The binder covers a surface where a helix lies beside a set of strands and their loops, offering nonpolar patches, charged side chains and exposed backbone. The target is a HAMP domain-containing histidine kinase from Chitinophagaceae, possibly just one domain of it, and the binder is a nanobody, numbered sequentially along its chain. All structures and binding outcomes here are computed, not measured.

Target sequence: MKSIYFAHSSAPAPQLHVAGKAAPAVRCAKVSLHQLVSGLVQSLLPETIRRDNLVLNEIPRDLRVEADENMLAYVLWRLINGAIQSTQNECIRIEAIATDDRLIIRIKDVSTNFRHIISREYRQVLHVAEKLGGSINIENGKEYGMNAAFCISSSPVAA

Starting nanobody: QVQLVESGGGLVQAGGSLRLSCAVSGRSLSDFVMGWFRQAPGKEREFVAGIRGSGSRRYVADSAKGRFTISRDNAKNSVYLQMDSLKPEDTALYYCAAFELVGSNPRVTVADEGYWGQGTQVTVSS

Co-folded model of the target and the binder:
Amino acid sequence: MKSIYFAHSSAPAPQLHVAGKAAPAVRCAKVSLHQLVSGLVQSLLPETIRRDNLVLNEIPRDLRVEADENMLAYVLWRLINGAIQSTQNECIRIEAIATDDRLIIRIKDVSTNFRHIISREYRQVLHVAEKLGGSINIENGKEYGMNAAFCISSSPVAA
Amino acid sequence: QVQLVESGGGLVQAGGSLRLSCAVSGRSLSDFVMGWFRQAPGKEREFVAGIRGSGSRRYVADSAKGRFTISRDNAKNSVYLQMDSLKPEDTALYYCAAFELVGSNPRVTVADEGYWGQGTQVTVSS
């Protein structure tokens, strides 16, 4: 299967590797979430610079989780790209909160335009999130914007 | 070893002013994007303002625009938050943070979480 590409980014999108690796339902690895997100944000530098956005990776450096890294990267790339595309001259903050049985990754202060920006691809993004045992919620609790929250059932792994 | 030490917090009446300071040791300010964050009881930590350690780029959250000013003094390796027209809802623990700049491009505005201070309390009485 061909890579899934975003029309609005010059950076290559992470590929969803489904073909040729049938059957193993979960390819969990210990993932440094900070390093993963740092790499995704670096792949989006041209667009971030063009829109004059500040992106802060607020994920603790020692937070590791067991998850399928390719699926995790796919969902996060789509959400981060959508946040960058929906904002101008703003600070986009990426944080993660881990509990005993859940990981919540939040992209804070996205524009209300975020939902429109990701709408074409949202169904597939949601589908992959569900394969990770998770969900995506776009939170409207702020006066000036929204948060995109990606929650998965996962335990943090000791560093 | 990088350390961040905040100071300047305290109790102030609504409408008043405070100036927070953040002294950075161990590395040059110019390596970072410096930020101020705050966390009120029962609320999430939120971004207040940020400044590149070199150049002129500054970022201010909408809740603070027109009231708070971020600045730096590279000779003292310090960052400041001038808070004016304070309101009771500004009451929070204020943290200084230093984020690693990603890449060598002088226009890069992407940063990784690096270092946090212990925080300084700001209490605004009504």

Each trial mutates the best design so far and is compared with it.

Q: The binder's R57, in CDR2, forms a salt bridge with target D52. Is predicted binding impaired by R57→Y?

A: Yes, impaired. The model cannot place the variant reliably. Tyrosine has no positive charge, so losing the bridge is the likely cause.

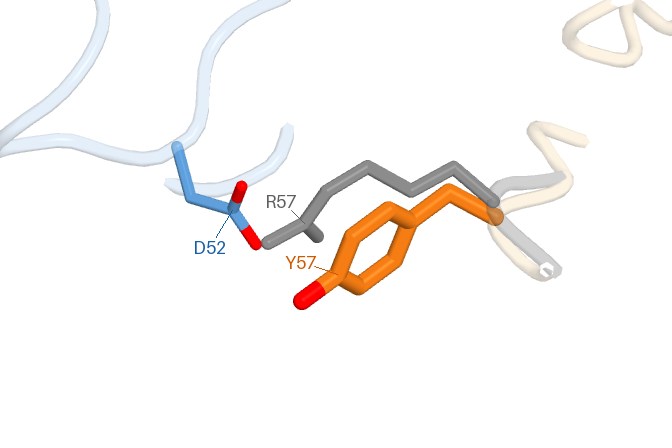
R57→Y near target D52, overlaid on the earlier pose, with the old side chain gray, the new one orange and the target blue. Here and below, any dashes link polar atoms that lie close in one sampled model; the description keeps to bonds found in a majority of the models.

Q: Y59, also in CDR2, rests against L54 on a target strand. Is the Y59→S variant predicted to bind more strongly or more weakly?

A: More weakly, and its pose is uncertain. Serine is probably too small and polar to cover the leucine as the ring does.

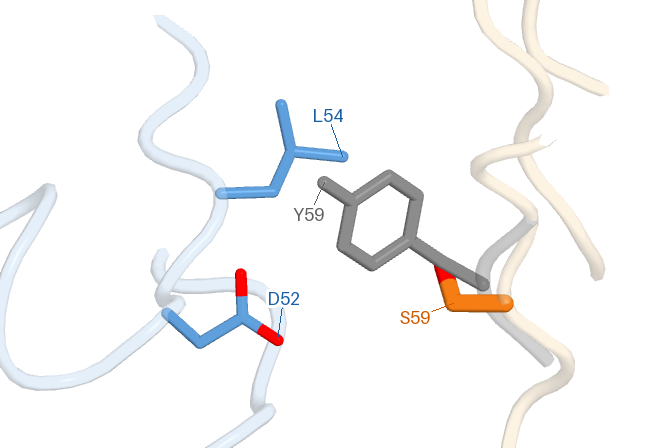
Y59→S overlaid on the earlier pose, with target D52 and L54.

Q: F99, in CDR3, lies against target L56. Does the F99→V variant retain less predicted affinity?

A: Yes, far less, and no dependable pose emerges. Valine is still nonpolar, which suggests that this spot needs the ring's size or shape as well.

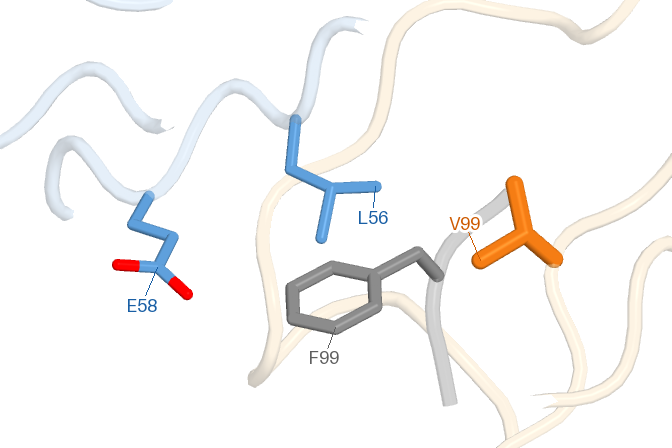
F99→V with target L56 and E58.

Q: Y59 touches target L54. In CDR3, A111 makes backbone hydrogen bonds with target V55 and N57, and D112 meets target H34. How does predicted binding shift, if at all, with Y59→I, A111→K and D112→E together?

A: It shifts sharply downward, leaving the pose unresolved. A long lysine might crowd the backbone pairing, but any of the three mutations could be responsible.

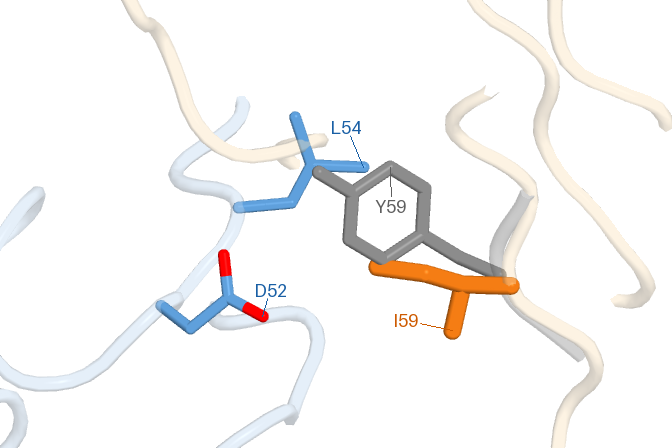
Y59→I overlaid on the earlier pose, with target D52 and L54.

Q: Y59 still lies against target L54. Is predicted binding impaired by Y59→D?

A: Yes, and the placement is again unreliable. As with serine, the ring is gone, and a negative charge probably sits poorly near the target's leucine and acidic D52 and E90.

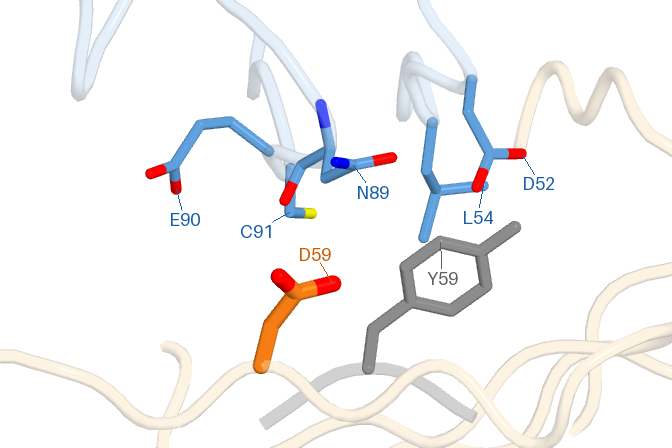
Y59→D with target D52, L54, N89, E90 and C91.

Q: V33, in CDR1, touches target L54, while A111 pairs with the backbone of target V55 and N57. Which word fits predicted binding with V33→K and A111→H: stronger or weaker?

A: Much weaker, with no trustworthy pose. A charge against the leucine or extra bulk beside the paired backbones could explain it, but this trial cannot separate them.

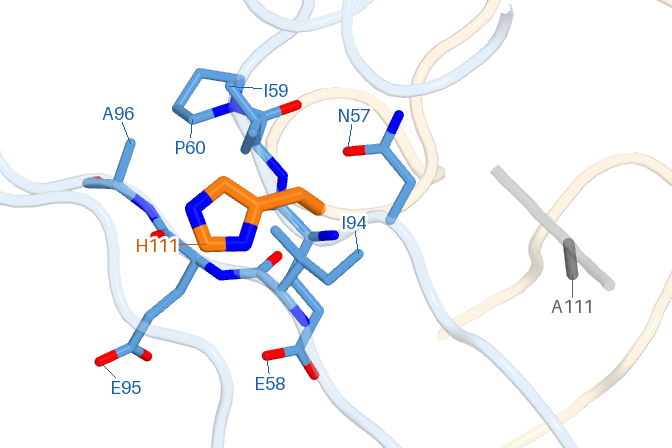
A111→H overlaid on the earlier pose, with target N57, E58, I59, P60, I94, E95 and A96.

Q: Y59 contacts target L54. In CDR3, V110 nestles against V41 and L45 of the target's helix, and G114 has no lasting contact. Does a variant with Y59→K, V110→A and G114→A retain less predicted affinity?

A: Yes, it retains less, and its position is uncertain. Two nonpolar contacts are probably eroded at once, though no single mutation can be blamed.

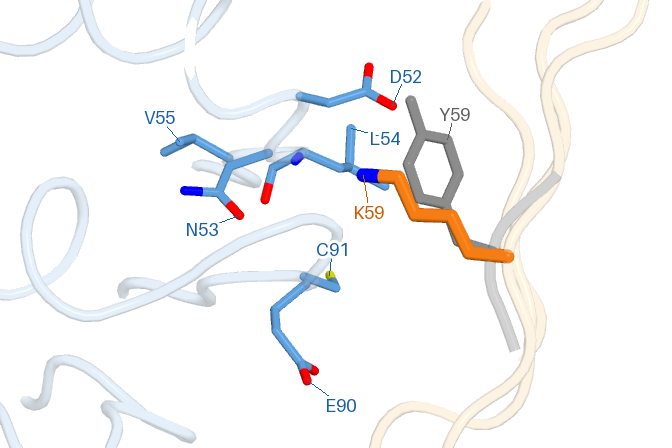
Y59→K overlaid on the earlier pose, with target D52, N53, L54, V55, E90 and C91.

Q: L29, in CDR1, makes no consistent contact with the target. How does predicted binding shift, if at all, with L29→I?

A: It stays about level. Isoleucine also stays clear of the target, as expected of a conservative swap outside the interface. The starting design remains the best so far.

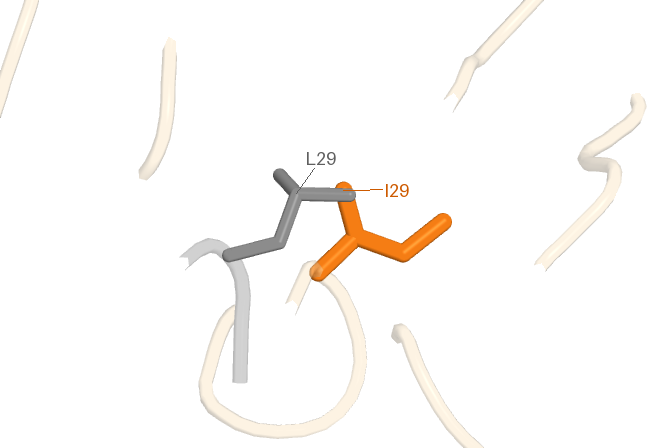
L29→I, with no target residue near enough to draw.

Q: D112 sits against H34 on the target's helix. Is predicted binding impaired by D112→T?

A: Not at all; it is enhanced, and the mutation is kept. T112 still touches H34 and adds hydrogen bonds to it and to the backbone of target N57. The short hydroxyl-bearing side chain seems to fit these partners better than a carboxylate. Elsewhere, the binder's Y59 gains contact with target N89.

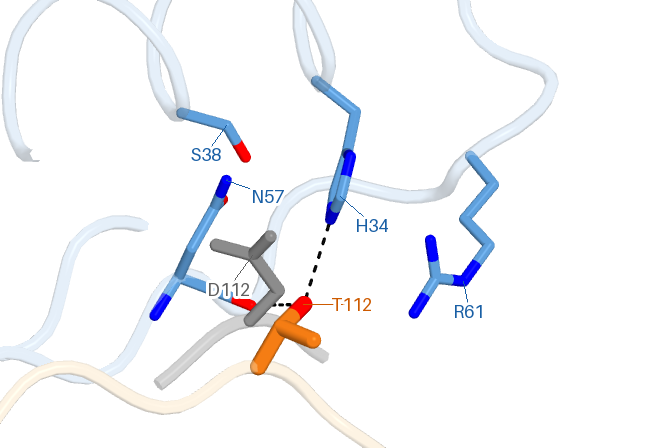
D112→T with target H34, S38, N57 and R61.

Q: V110 now touches target V41, L45 and T48, and E113 in CDR3 pairs with the backbone of target N57. With V110→S and E113→A, is predicted binding stronger or weaker?

A: Weaker. S110 only grazes the helix. A113 loses the N57 pairing, though its backbone bonds to target R61. Either loss could contribute.

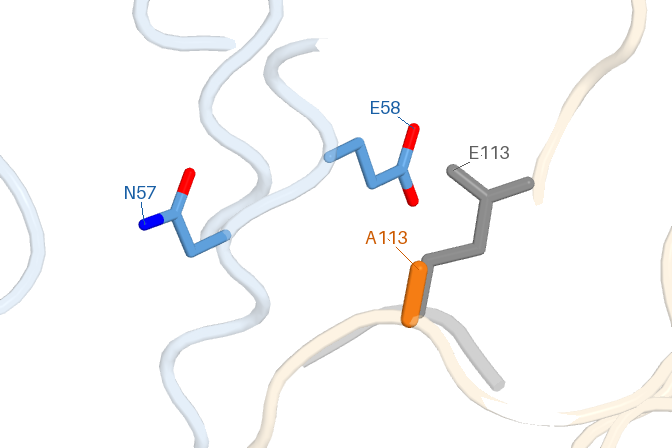
E113→A with target N57 and E58.

Q: With V110 again against target V41, L45 and T48, does V110→S alone retain less predicted affinity?

A: Yes, far less. Serine merely brushes target V41, L45, L54 and V55, and a new contact between the binder's T109 and target L54 does not compensate. This hollow between helix and strand apparently needs nonpolar bulk. The contacts do not explain why adding E113→A gave a milder drop.

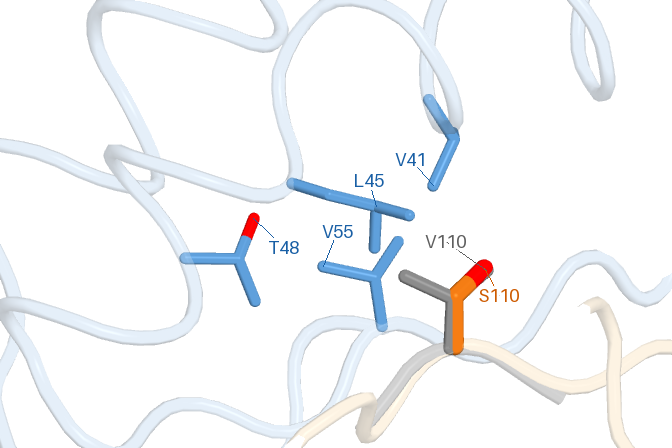
V110→S with target V41, L45, T48 and V55.

Q: R57 touches and salt-bridges target D52. In CDR3, S104 has no lasting contact, and T109 hydrogen-bonds to the backbone of target N53 and V55. How does predicted binding shift, if at all, with R57→K, S104→L and T109→P?

A: It shifts upward, and all three are carried forward. K57 keeps the bridge and adds a hydrogen bond to target N89, while L104 stays off the interface. P109 gives up the N53 bond, keeps the V55 pairing and settles against target T48 and I49. Its nonpolar ring plausibly suits the helix, but the credit belongs to the group.

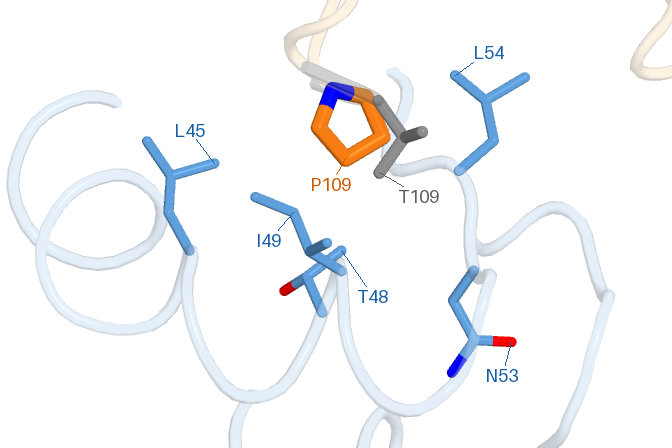
T109→P with target L45, T48, I49, N53 and L54.

Q: L101, in CDR3, has no persistent target contact. Is predicted binding impaired by L101→P?

A: No, it improves, and the mutation is kept. Proline makes no steady contact either, so contacts offer no explanation. It may stiffen the loop in a useful shape.

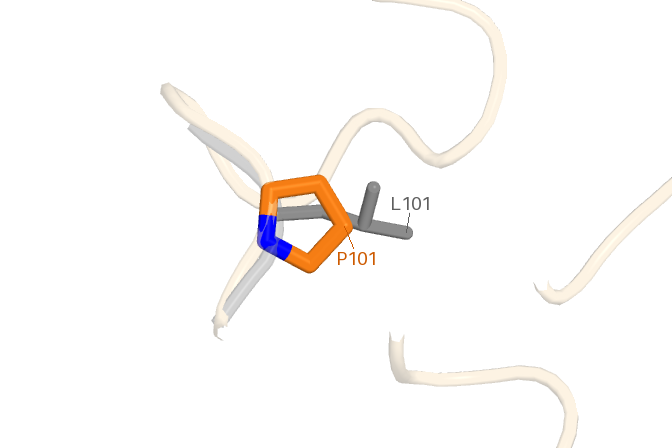
L101→P, with no target residue near enough to draw.

Q: V102, in CDR3, currently has no stable contact, V110 touches target V41, and E113 bonds through its backbone to target N57 and R61. With V102→I, V110→S and E113→A, is predicted binding stronger or weaker?

A: Weaker. I102 reaches target V41 and Q42, and A113 keeps both backbone bonds, but S110 only skims its surroundings. The binder's F99 also loses target E58, and its P109 loses target L45. V110→S is the likeliest cause, given its effect alone.

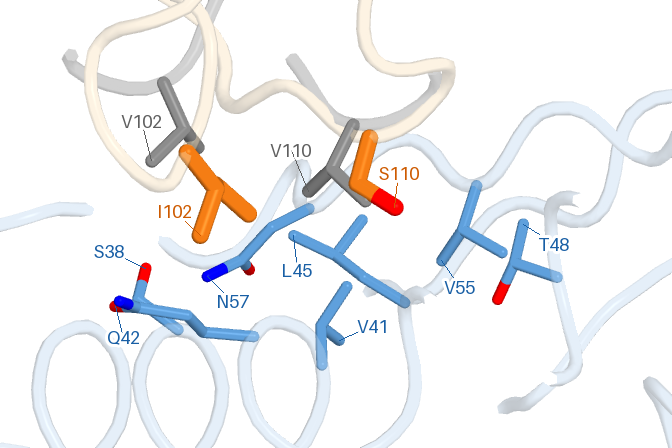
V110→S and V102→I with target S38, V41, Q42, L45, T48, V55 and N57.

Q: V102 still lacks a stable contact, and V108, also in CDR3, leans on target L45. Does a variant with V102→I and V108→T retain less predicted affinity?

A: No, it holds more, and both mutations are kept. I102 lies against target S38 and Q42, while T108 only grazes L45. Isoleucine's longer reach may outweigh that loss, though neither mutation is tested alone.

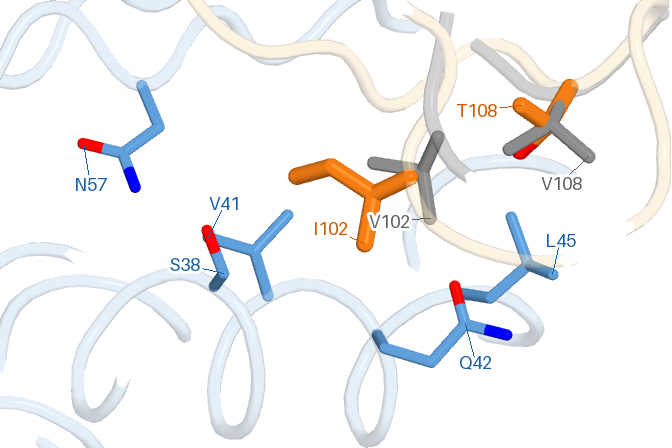
V102→I and V108→T with target S38, V41, Q42, L45 and N57.

This last variant is the best overall, combining R57→K, L101→P, V102→I, S104→L, V108→T, T109→P and D112→T. Its modelled interface is confident, and its predicted binding is far better than the starting design's.

Final nanobody: QVQLVESGGGLVQAGGSLRLSCAVSGRSLSDFVMGWFRQAPGKEREFVAGIRGSGSKRYVADSAKGRFTISRDNAKNSVYLQMDSLKPEDTALYYCAAFEPIGLNPRTPVATEGYWGQGTQVTVSS

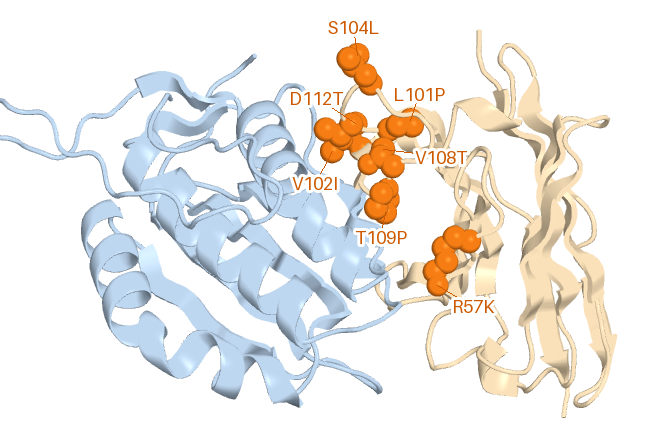
The final complex, with the target pale blue, the binder pale orange and side chains that differ from the start as orange spheres.

The predictions favor a CDR3 that pairs its backbone with target V55 and N57 through binder positions 109, 111 and 113, with nonpolar side chains alongside. The clearest preferences are valine at 110 against target V41, L45 and T48, phenylalanine at 99 against target L56, and tyrosine at 59 over target L54. They also favor threonine at 112 for hydrogen bonds at target H34, proline at 101 within the loop, and a positive residue at 57 near target D52 and N89. Proline at 109 and isoleucine at 102 suit the helix, though their support comes only from combined mutations.

The predictions disfavor serine at 110, removing the rings at 59 or 99, and tyrosine in place of the charge at 57. More tentatively, they argue against lysine at 33 and bulky residues at 111.